Mutating a minibinder against a Bet v I/Major latex protein domain

The target is a Bet v I/Major latex protein domain-containing protein from Ranunculales.

Target sequence: MKNQVVLFICLLFLVHTGESLKYTLIGELEVAASANDVWAFFASNDAPRMFVQLLPGVFDRIEILEGNGGVGSVLRVVYPAGSVPLTNLEKFVTIDNRRRLKEILQTEGGYLDLGVTYFMESFQIIRRGANSCTIKSMINYEVPDDLAANVSPLISIEGLINMAKVAAKYIIDNKNKASSVADM

Starting binder sequence: LSKLTVTIRPDNTGVTVIVTLEPDGTVTVTPSDPETTYTIKRGDKVVIVTIRKGDIEFEVKLDLDD

Predicted starting complex, target first:
């Protein structure tokens, strides 16, 4: 009993004394498609199903636990066996058509089980011209200083960049297919 | 290849590392401070950039054959 009380007090003290460091990872991909066309893909309620289809072997599955894939939806992401992290919950906290911004907050599991205190992914579509845009992928995370060296090597912007690449390819390929049919 | 620019801020001090993949396959890495180091490993299909500041490491993997 005394050891359990001492451990509880020590855990409370440690939580209150640690500083969290903030990290930002940004990937910007230039795309030969309109911002509106690309944004329609990211804003779609069907985007989670599409990403599983377009990225074979990246996800074991994505389950919608609450909502329909729009803003406020809660999802379970499950990665292939042996992945670290293996699974997380996430919430679509922002889908803003004016800013062309989608923000995805991790809420349970995943990096949070490894000591990360905040983990937000985002995509913003920035217009560059009538038929060009930039997909700005971003990770913002916070982790206690004493955990950063163990955790930061596991966090990479590559996953979001690959999502941006397959989304861009999908939009461009469908546009080319429609144009080719029209020319026939 | 589309141009890809990756920006990494390895702490909350505004320090940045910019990794750029040009359409011709050229990779550049530009840290904003001298204490951030990097290595580049170029394979046939992928370039791996490893970025280090203190004990903290980041990895950027760039596909060359989208």
């Amino acid at each position: 009993m005394k050891n359990q009380v001492v451990l509880f007090i020590c855990l409370l003290f440690l939580v209150h004394t640690g500083e969290s460091l903030k990290y930002t990872l940004i990937g910007e991909l230039e795309v030969a498609a309109s911002a509106n066309d690309v944004w329609a893909f990211f804003a779609s309620n069907d985007a989670p199903r599409m990403f599983v289809q377009l990225l074979p072997g990246v996800f074991d599955r994505i389950e919608i636990l609450e909502g329909n894939g729009g803003v406020g939806s809660v999802l379970r992401v499950v990665y292939p066996a042996g992945s670290v992290p293996l699974t997380n919950l996430e919430k679509f906290v922002t889908i803003d058509n004016r800013r062309r911004l989608k923000e995805i907050l991790q809420t349970e599991g995943g990096y949070l089980d490894l000591g990360v205190t905040y983990f937000m992914e985002s995509f913003q579509i920035i217009r560059r011209g009538a038929n060009s845009c930039t997909i700005k992928s971003m990770i913002n995370y916070e982790v206690p200083d004493d955990l950063a060296a163990n955790v930061s090597p596991l966090i990479s912007i590559e996953g979001l960049i690959n999502m941006a690449k397959v989304a861009a390819k999908y939009i461009i390929d469908n546009k080319n297919k429609a144009s080719s049919v029209a020319d026939m | 290849l589309s141009k890809l620019t990756v920006t990494i801020r390895p702490d909350n001090t505004g320090v940045t590392v910019i990794v750029t993949l040009e359409p011709d396959g050229t990779v550049t890495v530009t840290p904003s401070d001298p204490e951030t180091t990097y290595t580049i490993k170029r394979g046939d299909k992928v370039v791996i950039v490893t970025i280090r500041k203190g004990d903290i490491e980041f990895e950027v993997k760039l596909d060359l054959d989208d």

All structures and binding outcomes here are computational predictions, and none comes from an assay.

Round 1 makes the mutation K3->M in the starting binder, which serves as the template. Predicted affinity decreases. The binder's K3, in a loop near the N-terminus, shares a backbone hydrogen bond with the target's E30 and lies against its side chain. With methionine there, no reliable binding mode emerges. Lysine's positive charge may suit the neighboring glutamate better than a neutral chain does, and K3 stays.

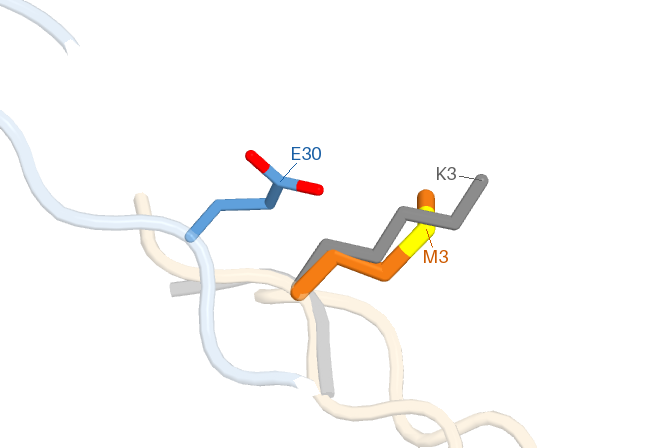
The binder's K3->M beside the target's E30, with the old side chain in gray, the new one in orange and target residues in blue. Here and below, any dashes link polar atoms that lie close in one sampled model; some don't hold up in repeat predictions, and the text doesn't count them.

Round 2 tests D63->S, and predicted affinity is essentially unchanged. On the binder's sixth strand, D63 sits close to the target's E158, another negative charge. Serine removes that pairing and only grazes the target's K165, but the binder's D66 loses its salt bridge to K165. The gain and loss may cancel. The template keeps D63.

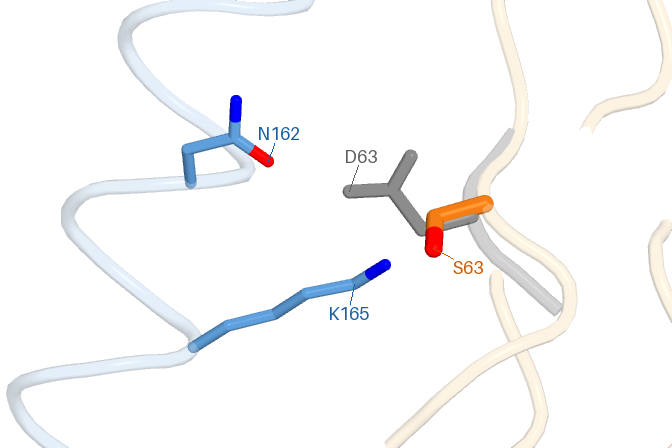
D63->S, shown with the target's N162 and K165.

Round 3 combines T5->P and K61->I. Predicted affinity decreases sharply. In the template, T5 on the first strand hydrogen-bonds backbone to backbone with the target's E28, while K61 on the sixth rests against the target's E158. The variant cannot be placed with confidence. Proline lacks the amide hydrogen used in strand pairing, and isoleucine removes a positive charge beside a glutamate. Either could be responsible, and both are dropped.

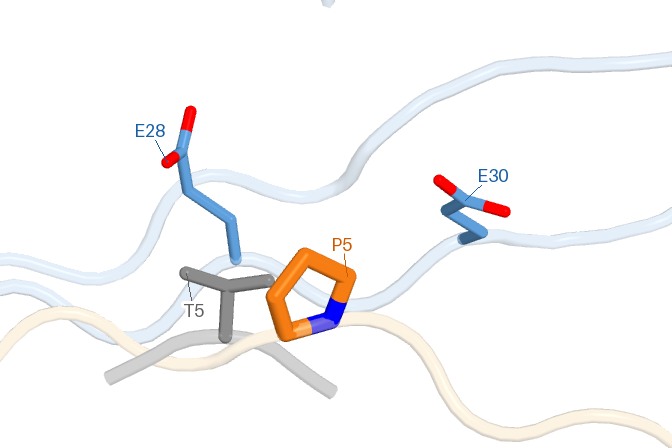
T5->P near the target's E28 and E30, with the variant laid onto the earlier design's pose.

In round 4, T5->R leaves predicted affinity about where it was. Arginine preserves the backbone bond to the target's E28 and adds side-chain contact with it, although the binder shifts position. This suggests that position 5 contributes mainly through its backbone. T5 is retained.

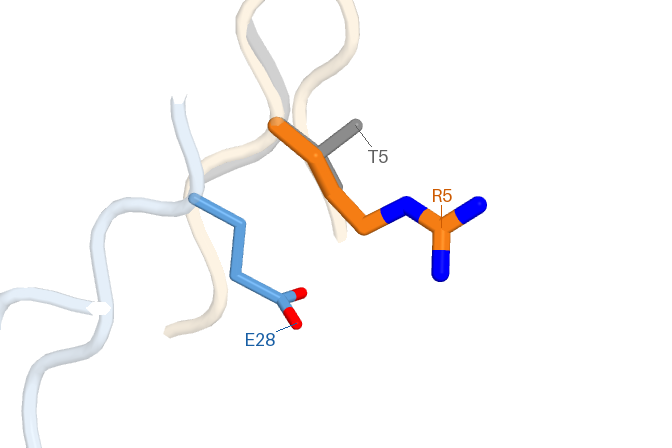
T5->R next to the target's E28.

Round 5 pairs F58->Y with K61->W, with no appreciable change in predicted affinity. On the sixth strand, F58 lies against the target's Y23, L25 and S152, whereas tyrosine keeps only L25. W61 still rests on the target's E158 and adds a hydrogen bond to it through the binder backbone. Elsewhere, the binder's N12 leaves the target's K22, and D63 no longer crowds E158. These changes may offset each other, and neither mutation is adopted.

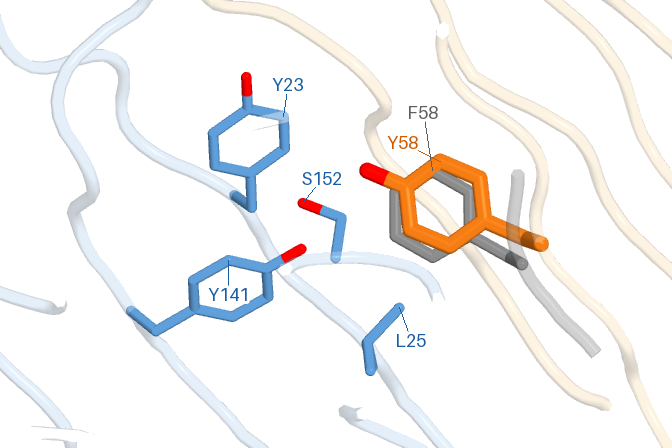
F58->Y among the target's Y23, L25, Y141 and S152.

Round 6 introduces F58->H and E59->I, and predicted affinity increases greatly. Histidine keeps phenylalanine's contacts with the target's Y23, L25 and S152 and adds a hydrogen bond to the target's Y141. A ring with polar nitrogens plausibly suits this partly hydrophobic, partly polar site. Next door, E59 only brushed the target's S156, while I59 bonds to it through the backbone.

The binder changes elsewhere too: P10 meets the target's Y23, D11 pairs its backbone with that of K22, and the backbone of E57 bonds to S152. The binder's N12 loses its contact with K22, and D66 its salt bridge. Neither mutation can be credited alone, and both enter the template.

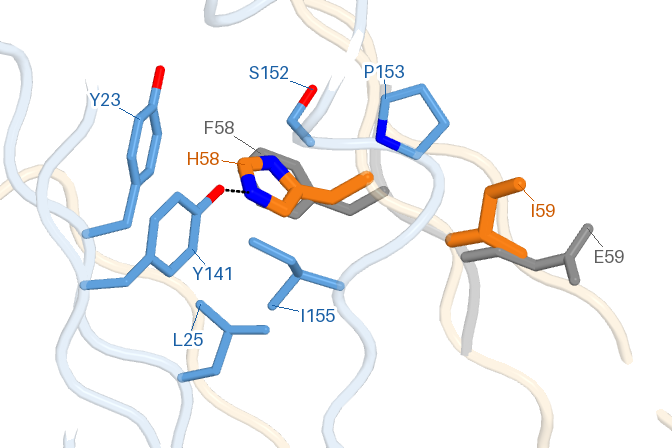
F58->H and E59->I with the target's Y23, L25, Y141, S152, P153 and I155.

Round 7 tries I8->T, which brings a large decrease in predicted affinity. I8, on the binder's first strand, sits against the target's L25, and the threonine variant has no dependable pose. Threonine is branched like isoleucine but smaller and polar, so it probably covers the leucine poorly. I8 remains.

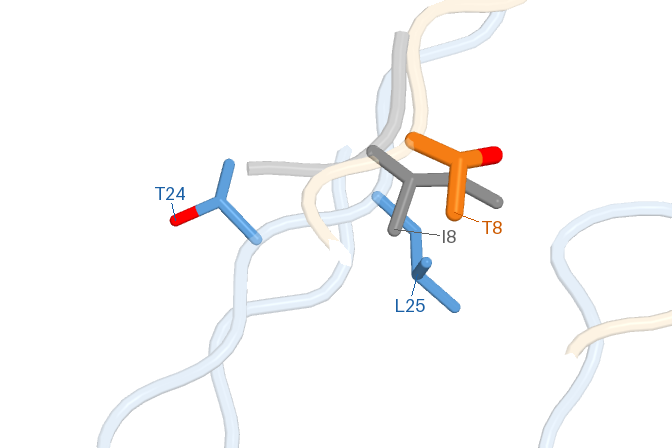
I8->T beside the target's T24 and L25.

Round 8 makes I56->W and H58->I together. Predicted affinity decreases steeply. In the template, I56 on the sixth strand fits against the target's Y23, A148 and A149, and H58 supplies the bond to the target's Y141. The variant's placement is uncertain. Tryptophan may be too bulky, and isoleucine offers neither a ring nor a polar side chain, but the two effects cannot be separated. Both mutations are discarded.

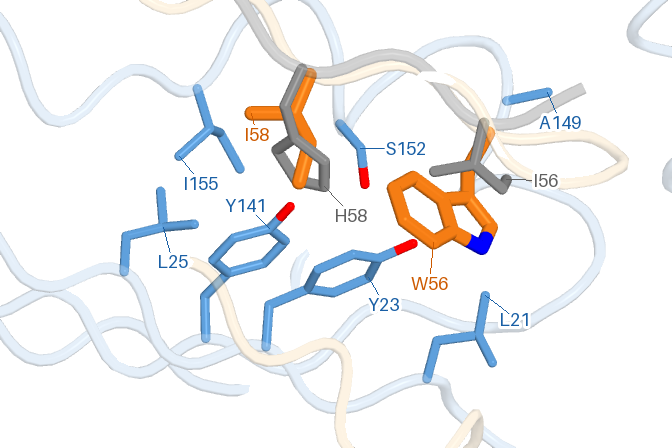
I56->W and H58->I with the target's L21, Y23, L25, Y141, A149, S152 and I155.

With L4->K and D63->E in round 9, predicted affinity decreases by a wide margin. The template's L4, on the first strand, touches the target's G27 and I161, and its D63 lies near the target's E158. No convincing complex is obtained. Lysine would bring a charge to a hydrophobic contact, while glutamate keeps the like-charge pairing on a longer side chain. Either may contribute, and the template takes neither.

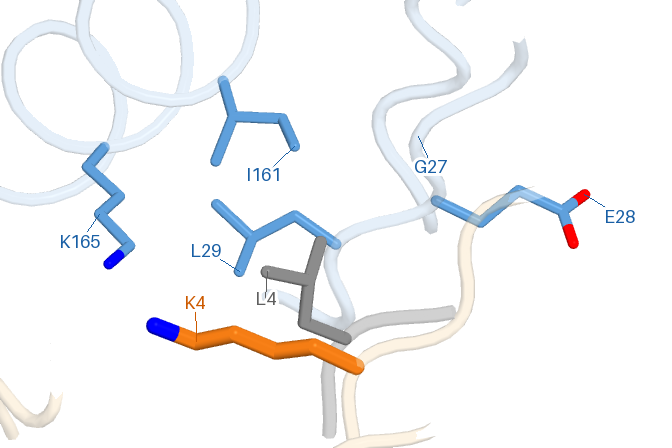
L4->K near the target's G27, E28, L29, I161 and K165, with the variant laid onto the earlier design's pose.

Round 10 tests I8->K. The decrease in predicted affinity is large. The binder's contact between I8 and the target's L25 gives way to an unreliable binding mode. Since both a small polar residue and a long charged one fare badly here, the position appears to need a hydrophobic side chain. Isoleucine is kept.

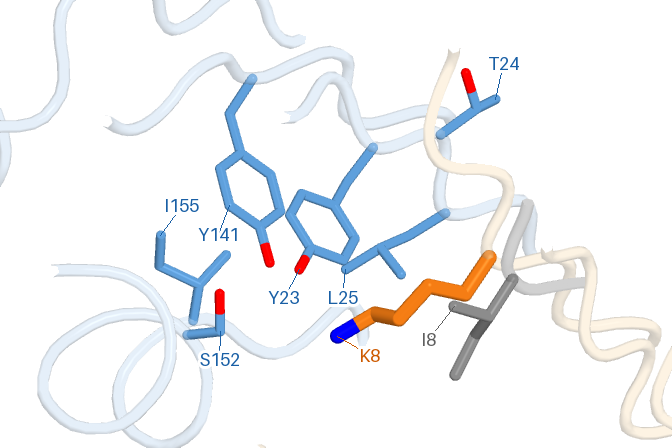
I8->K among the target's Y23, T24, L25, Y141, S152 and I155.

In round 11 the mutation is D11->W, and predicted affinity holds about steady. D11, in the loop after the first strand, touches the target's K22 and shares a backbone bond with it. Tryptophan preserves both interactions, spreads onto the target's Y23, T24 and N140, and hydrogen-bonds to T24. The contacts do not explain why this wider coverage brings no gain. D11 stays in the template.

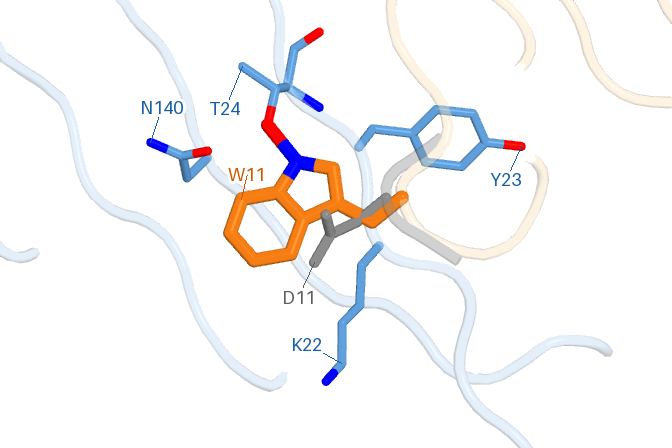
D11->W with the target's K22, Y23, T24 and N140.

Round 12 makes H58->N alone, and predicted affinity decreases heavily. Histidine lies against the target's Y23, L25 and S152 and bonds to Y141, whereas the asparagine variant finds no trustworthy pose. Asparagine can also form hydrogen bonds, so polarity seems insufficient. Together with the phenylalanine, tyrosine and isoleucine variants, this suggests that an aromatic ring matters here. H58 is retained.

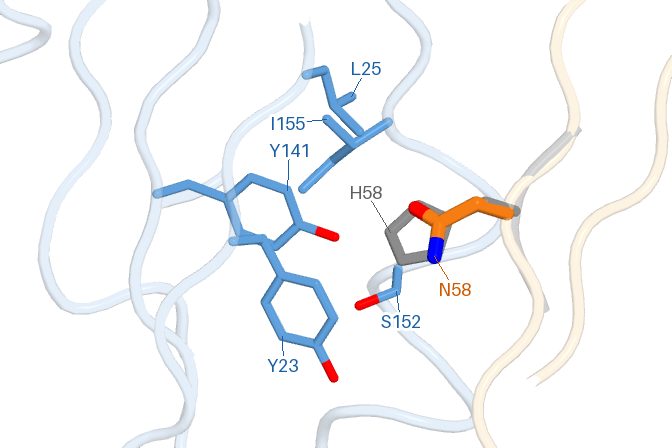
H58->N among the target's Y23, L25, Y141, S152 and I155.

Round 13 tests S2->P. Predicted affinity increases. In the binder's N-terminal loop, S2 touches the target's L29 and hydrogen-bonds to the backbone of E30. Proline gives up that bond but keeps the L29 contact. Its nonpolar ring may suit the leucine better, or stiffen the loop leading into the first strand. P2 joins the template.

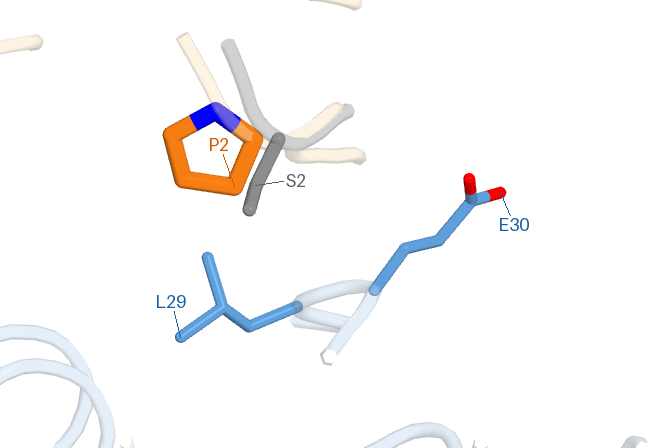
S2->P beside the target's L29 and E30.

Round 14 makes P10->N, for a large increase in predicted affinity. At the end of the binder's first strand, asparagine touches the target's Y23 just as proline did. The new contacts come from its neighbors: I8 regains the target's L25, and D11 reaches the target's Y23 and bonds to the backbone of T24. Removing proline's constraint probably lets this stretch settle more closely against the target. N10 is carried forward.

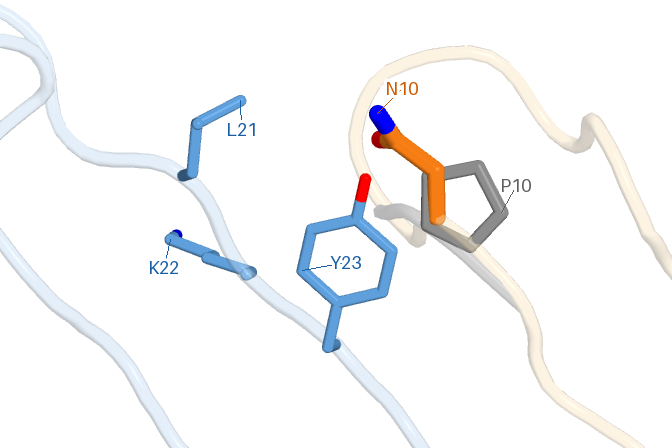
P10->N with the target's L21, K22 and Y23.

In round 15, K61->R makes little difference to predicted affinity. By now the binder's K61 both rests on the target's E158 and forms a salt bridge with it. Arginine does the same, so either positive side chain appears to serve. The template keeps K61.

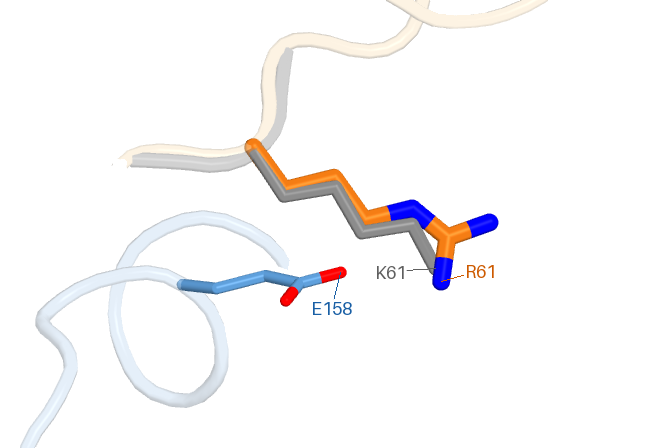
K61->R next to the target's E158.

The best design is the template from round 14, which carries S2->P, P10->N, F58->H and E59->I. Its predicted affinity is far higher than that of the starting binder, and its interface is modelled with confidence.

Final binder sequence: LPKLTVTIRNDNTGVTVIVTLEPDGTVTVTPSDPETTYTIKRGDKVVIVTIRKGDIEHIVKLDLDD

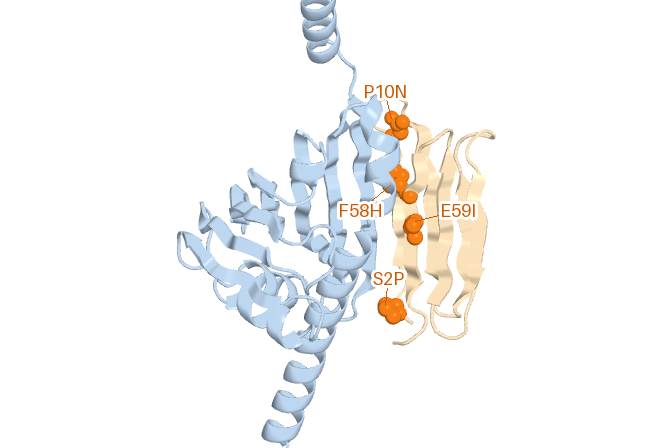
The final complex, with the target in pale blue, the binder in pale orange and the side chains that differ from the start as orange spheres.

The predictions favor a binder that pairs along the target's strand, with backbone bonds from binder positions 3, 5, 7, 9 and 11 to the target's E30, E28, I26, T24 and K22. Hydrophobic side chains support this pairing: the binder's L4 meets L29 and I161, V6 meets I157, and I8 meets Y23 and L25. Lysine is preferred to methionine at position 3. Proline is favored in the loop at position 2, while asparagine does much better than proline at position 10.

On the binder's sixth strand, the favored arrangement has isoleucine at 56 against the target's L21, Y23, A148 and A149, and an aromatic ring at 58. The best version pairs H58, bonded to the target's Y141, with I59. Lysine or arginine at 61 complements the target's E158.

The predictions argue against polar or charged residues at binder position 8 and against losing the ring at 58. Proline at 5, lysine at 4 and tryptophan at 56 are also suspect, though each was tested only alongside another mutation. Extra contacts from larger side chains at 5 and 11 bring no clear gain in predicted affinity.